# A helical minibinder for an anti-anti-sigma factor

A glycine sits at the heart of this site, leaving an opening among the leucines and methionines of a target helix. The target is an anti-anti-sigma factor from Gammaproteobacteria.

Target sequence: MSVSHEYDKERDCLTLRLEDGFDFSIHRAFRDAYARQDFEPRSYVVDTGSTERIDSSALGMLMLLCERARAHQASIHLVNCSPALRNILRVAGFEKQITIN

Starting 92-residue binder: SRRRRIRELARLFFYKFEDVFPDRDPEDIEDAEEVIGEIDSDEDLDEEELLRAFERLRRLFRRYAGGIGDRAARERIDRRYRFFIRLLFLLD

A model of the two together, with the target as the first chain:
């Protein structure tokens, strides 16, 4: 699977793990991981798998996740984010909405 | 390429129709799927033609939001469009 997901009921947290990279090819799987079910976790974790490449479509996918999280005041955390990816996200303005670990 | 990026961002924009208009029938914006089809076609539209098609998609959604009086949806559409356009120039 290009995107796997795991919901932790105790923490009310949905984790999305990017298995094959972060580009447009995974957009449907990425959306389906959080939008197919009518639930509103308190937090989202996106595990980028230390990818160093990201394109405009991947940034678009993150923006759409941010819209979803904002609608029910959920937090978003990125983990395993490479320095190159962190810099791109900072330049794109995501630091206000996403906690990058 | 930038042409591919425009196509992909337009698809992302369209896929969220239900998020923008949750209580409405997507068929009310039938032309939106047609514009997406033009953007996705095998035709070699140049970058300017693709950008014009993407702007047309924004106007269709915006006009629909105006017609049903949903100002919040109109603002969301404009914000998404501005963000996606910025993305086209952010990555080389």
């Amino acid at each position: 699977m290009s995107v796997s997901h795991e919901y932790d009921k105790e923490r009310d947290c949905l984790t999305l793990r990017l298995e094959d990279g972060f580009d447009f090819s995974i957009h449907r799987a990425f959306r389906d991981a959080y939008a197919r079910q009518d639930f509103e976790p308190r937090s989202y974790v996106v595990d980028t798998g230390s990818t160093e490449r990201i394109d405009s479509s991947a940034l678009g996918m993150l923006m759409l996740l941010c819209e979803r999280a904002r609608a029910h005041q959920a937090s978003i955390h990125l983990v395993n984010c490479s320095p190159a990816l962190r810099n791109i996200l900072r330049v794109a303005g995501f630091e206000k909405q996403i906690t990058i670990n | 390429s930038r042409r591919r990026r425009i196509r992909e961002l337009a698809r992302l924009f369209f896929y969220k129709f239900e998020d923008v208009f949750p209580d409405r029938d997507p068929e009310d914006i039938e032309d939106a799927e047609e514009v997406i089809g033009e953007i996705d076609s095998d035709e070699d539209l140049d970058e300017e033609e693709l950008l014009r098609a993407f702007e047309r998609l924004r106007r269709l959604f915006r006009r629909y939001a105006g017609g049903i009086g949903d100002r919040a949806a109109r603002e969301r559409i404009d914000r998404r469009y501005r963000f996606f356009i910025r993305l086209l120039f952010l990555l080389d």

All structures are computed, and each effect on binding is judged from a prediction model's rating of the interface, without any measurement.

The glycine is target G60, and the binder approaches its surroundings with helices 1 and 4. Each mutant is made from, and compared with, the template, meaning the best design so far.

## The centre of the site

The helix 4 substitution F84L scores far below the template. Binder F84 rests against target M63, and with leucine there the binder cannot be placed reliably. Leucine is also hydrophobic, so the ring's size or flat shape probably matters.

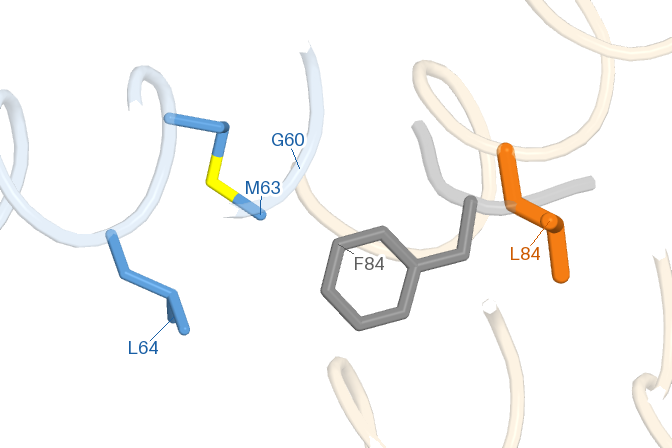
F84L beside target G60, M63 and L64, with the old side chain in gray, the new one in orange and target residues in blue. These views use one predicted model apiece and draw its polar contacts as dashes; the description keeps to bonds found in a majority of the models.

On helix 1, L12V also lands far below the template. Binder L12 reaches target F24, H27, S57, G60, M61 and L64, whereas the mutant has no dependable docking position. Valine is shorter and less suited to a helix, and may fail to fill the space over the glycine.

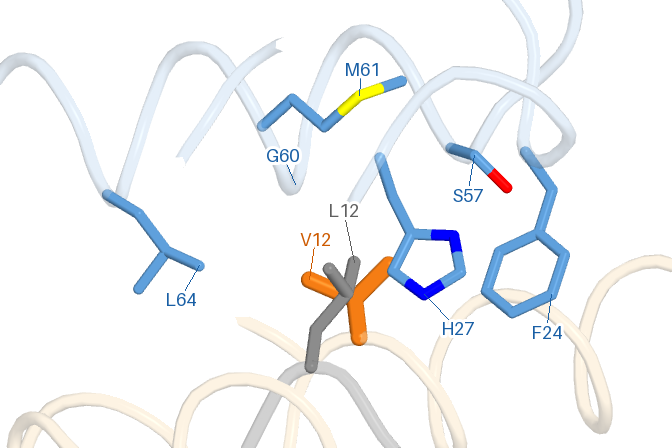
L12V among target F24, H27, S57, G60, M61 and L64.

## Along helix 1

Pairing E8Q with L12Y gives a score far below the template's. Binder E8 touches target F24 and hydrogen-bonds to S57, though it lies near the similarly charged D55. Glutamine removes that charge, while tyrosine may be too bulky for the space L12 fills. The mutant's placement is uncertain, and the two effects cannot be separated.

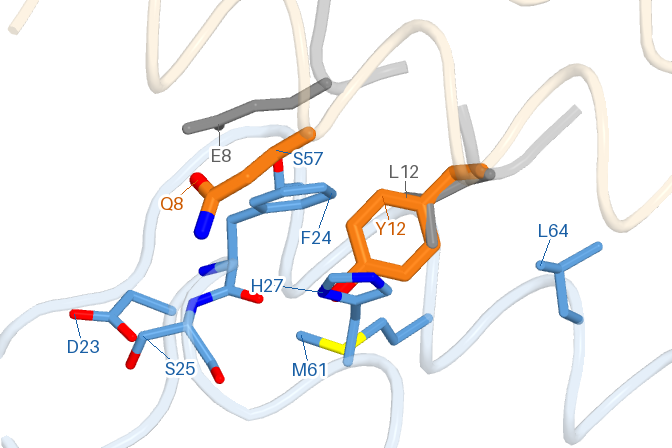
E8Q and L12Y laid onto the template's pose, near target F24, H27, S57 and M61.

The L9E mutant scores far below the template. Binder L9 lies against target S56, and no convincing complex emerges with glutamate. A carboxylate may be costly to shield from water here, particularly one residue away from target D55.

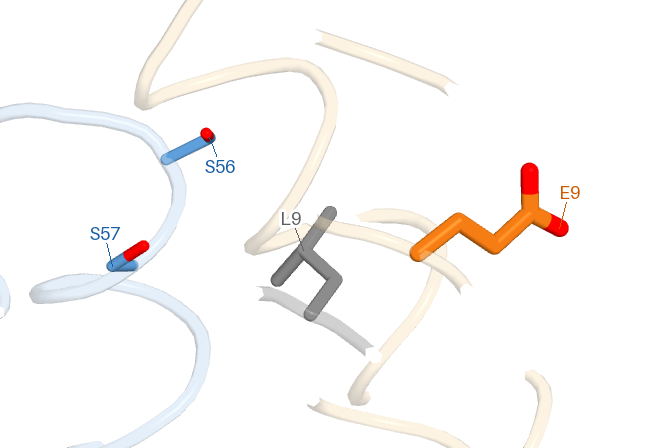
L9E overlaid on the template's pose, beside target S56 and S57.

Together, L9R and K16I fall far below the template. Binder L9 and K16 originally meet target S56 and L64 respectively, but the new contacts cannot be read with confidence. A poor tolerance for charge at position 9 would fit both mutants there, although K16I may contribute.

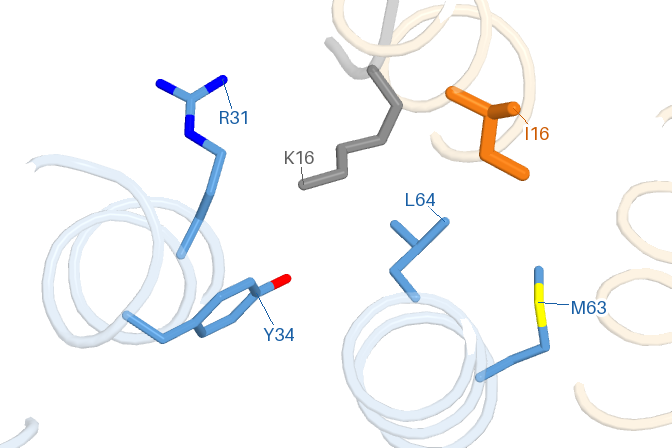
K16I superimposed on the template's pose, with target R31, Y34, M63 and L64.

K16D scores far above the template and is carried forward. Like lysine, the aspartate touches target L64, and it now puts a negative charge near target E67. Elsewhere, binder Y15 gains packing against target R28, and binder E8 is no longer close to target D55. Helix 1 may settle more favorably, but the contacts of D16 itself do not explain so large a gain.

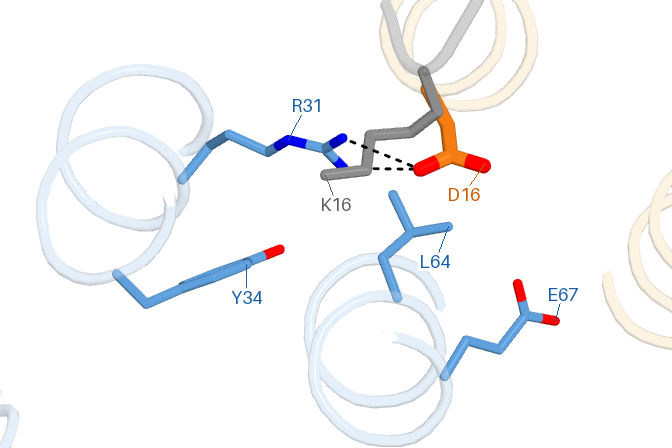
K16D with target R31, Y34, L64 and E67.

## Helix 4, from target M63 to A92

With F84H and R86L, the design drops far below the template. In that template, binder F84 covers target G60, M63 and L64, and binder R86 hydrogen-bonds to the backbone of target A92. The mutant finds no well-defined position. Histidine is smaller and more polar than phenylalanine, and a leucine side chain cannot make the hydrogen bond, so either substitution could be responsible.

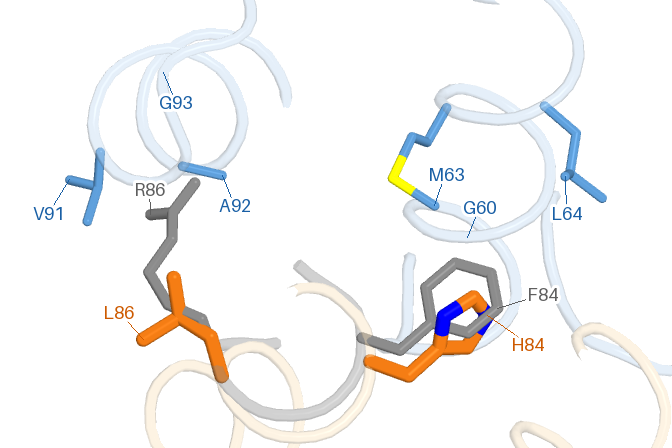
F84H and R86L with target G60, M63, L64 and A92.

L90W comes in below the template. Tryptophan meets the same target residues as leucine, V91 and A92. On helix 1, binder F13 gains contact with target G60 and L64, but binder R5 loses its salt bridge to target D55, while binder E8 nears that aspartate and loses packing against target S57. The larger ring may shift the whole binder unfavorably.

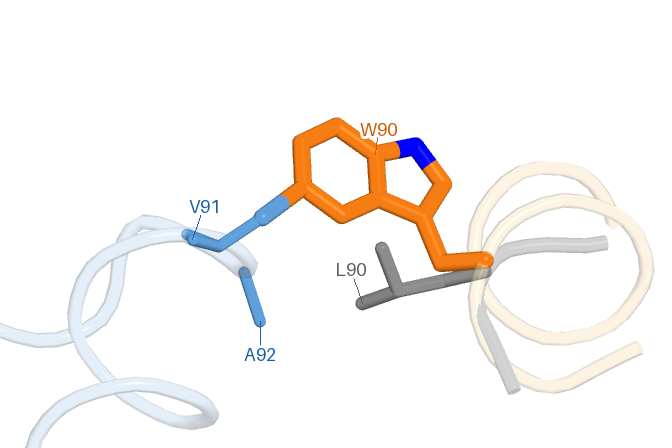
L90W against target V91 and A92.

## The flank around target F24 and H27

Combining E8F with R86L puts the score far below the template's, and the docking becomes uncertain. Neither new side chain can keep the old hydrogen bond, from binder E8 to target S57 or from binder R86 to target A92. Those losses, or crowding by the ring near target F24, could account for the drop.

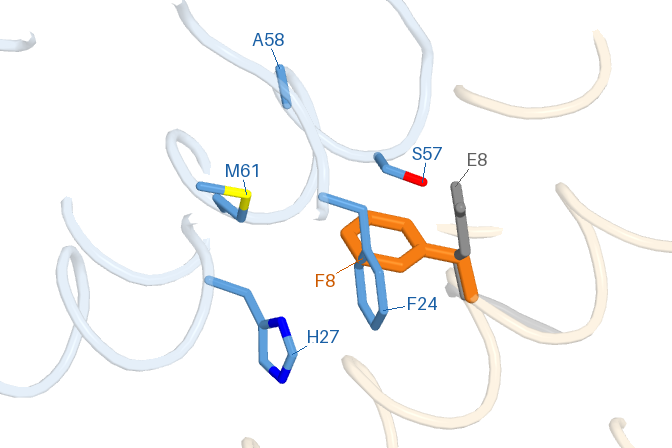
E8F laid onto the template's pose, near target F24, H27, S57 and M61.

The double mutant L12S and Y15M scores far below the template. Binder L12 fills the centre of the site and Y15 leans on target R28 and R31, while the mutant yields no trustworthy arrangement. Small, polar serine seems a poor replacement for an enclosed leucine, though losing the tyrosine ring may add to the cost.

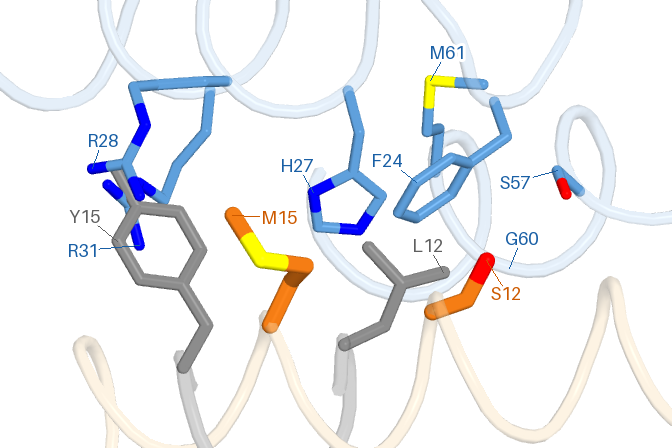
L12S and Y15M with target F24, H27, R28, R31 and G60.

## The two ends of helix 4

F61L with L91F scores above the template, and both substitutions are kept. Binder position 61, on helix 3, has no consistent target contact before or after. At position 91, leucine touches target D55, S56 and L59, whereas phenylalanine meets L59, I88, V91 and A92, and binder L90 gives up its contact with A92. The ring's more hydrophobic surroundings are a plausible source of the gain, but neither substitution is tested alone.

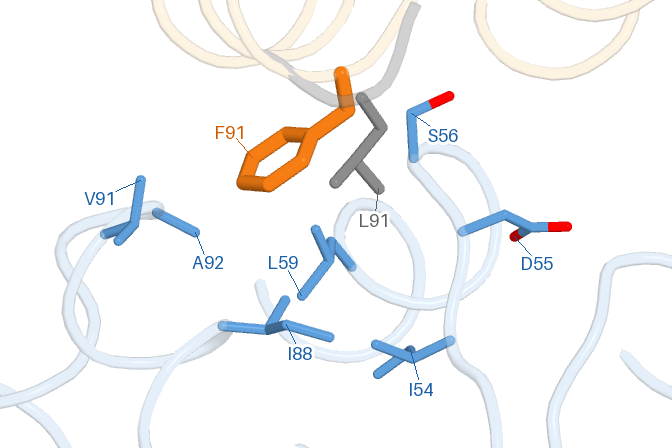
L91F among target D55, S56, L59, I88, V91 and A92.

R80V lifts the score above the template's and is retained. Binder R80 lies along target M63 and L64 and forms a salt bridge with E67, while valine simply touches L64 and E67. Neighboring binder R79 takes over the salt bridge, so a compact hydrophobe may suit position 80 without leaving the glutamate unpaired. Contacts also shift farther away: target L64 meets binder D16 in place of L12, binder L90 regains target A92, and binder R5 parts from target D55.

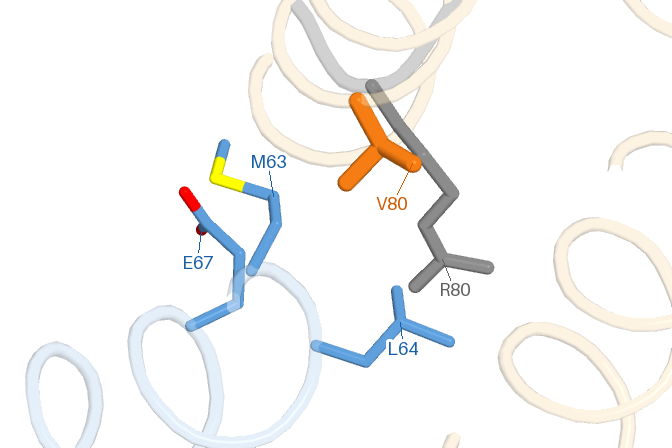
R80V beside target M63, L64 and E67.

R86A scores about level with the template and is not adopted. Alanine loses the hydrogen bond to target A92 and makes no lasting contact, while binder E18 gains a salt bridge to target R31. The hydrogen bond appears dispensable. This points toward F84H and E8F as the trouble in the earlier R86L mutants, although both the replacement and the template differ here.

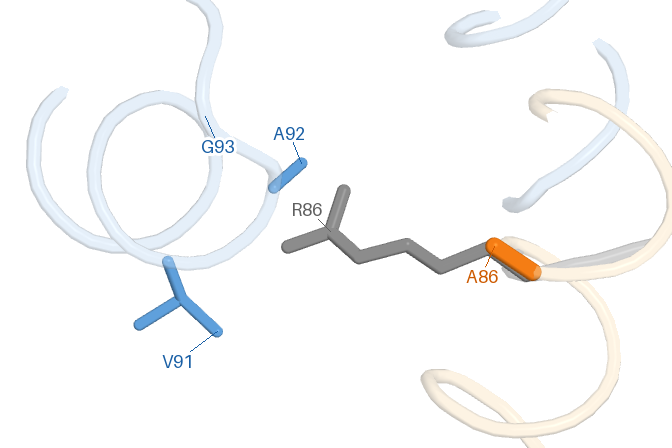
R86A near target V91, A92 and G93.

R76H takes the design below the template. Both side chains touch target E67, but binder V80 loses its contact with that residue. Histidine is shorter and mostly uncharged, so it probably complements the glutamate less well than arginine does.

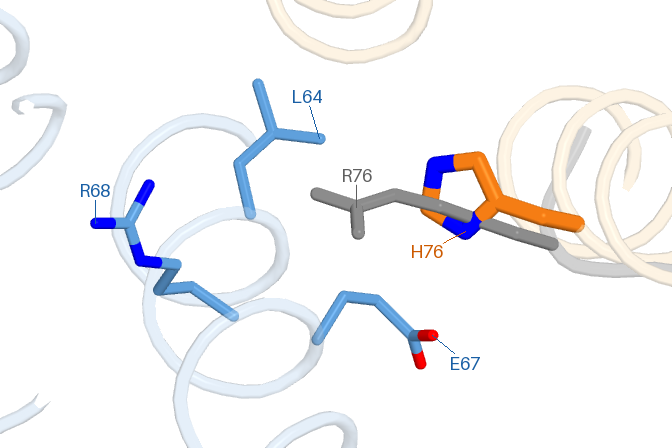
R76H with target L64, E67 and R68.

## The rim around target R31

D19Y leaves the score essentially unchanged, so the template stays. Binder D19 forms a salt bridge with target R31. Tyrosine instead lies against target R31, A35 and R68 and hydrogen-bonds to R68, while binder Y15 picks up target R28. The added contacts may just repay the lost charge pair.

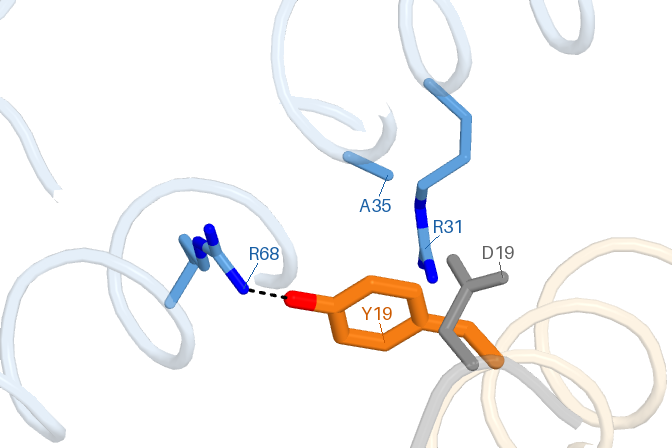
D19Y beside target R31, A35 and R68.

A mutant carrying Y15V and E18A scores below the template. Binder Y15 spans target H27 and R31, whereas valine keeps only R31, adding a backbone hydrogen bond to it. Position 18 only grazes R31 in either form. The lost reach to H27 is the likelier cause, though E18A also removes a negative charge near an arginine.

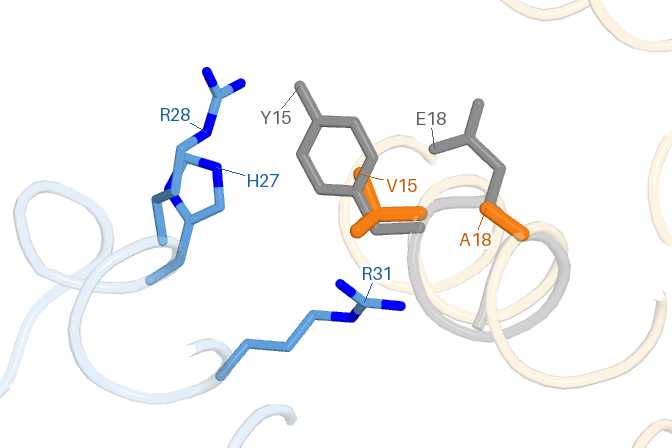
Y15V and E18A with target H27, R28 and R31.

## The whole interface

The best design carries K16D, F61L, R80V and L91F. It scores far above the starting binder, and its interface is predicted with confidence.

Final sequence: SRRRRIRELARLFFYDFEDVFPDRDPEDIEDAEEVIGEIDSDEDLDEEELLRAFERLRRLLRRYAGGIGDRAARERIDRVYRFFIRLLFLFD

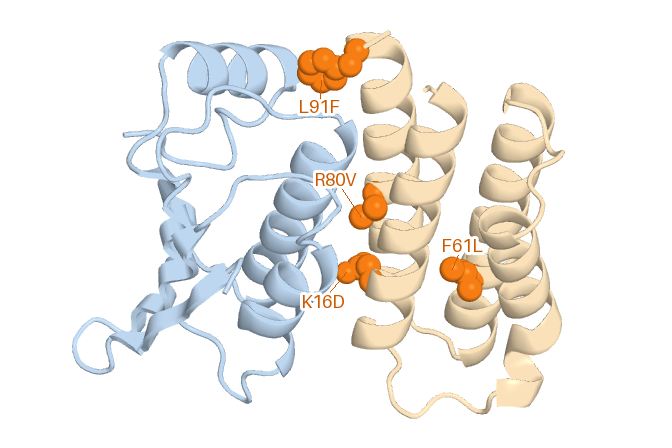
The final complex, with the target in pale blue, the binder in pale orange and the side chains that differ from the start as orange spheres.

The predictions favor a closely fitted hydrophobic centre, with binder L12 and F84 around target G60. Binder L9, F83, L87 and L90 extend that surface. Phenylalanine at 91, which rests on target L59 in the final model, is favored in company with F61L.

Toward the edges of the binder, the favored arrangement has aspartate at 16, compact valine at 80, and arginines at 76 and 79 facing target E67. It also keeps E8 hydrogen-bonded to target S57 and the Y15 ring across target H27 and R31, though the evidence for both comes from double mutants. Binder positions 19 and 86 look more permissive, accepting tyrosine and alanine respectively.

Predicted binding suffers with a charge at binder position 9, with the tested replacements for L12 and F84, with tryptophan at 90 and with histidine at 76. At the centre, even exchanging one hydrophobic side chain for another is risky, because shape appears to count as much as hydrophobicity.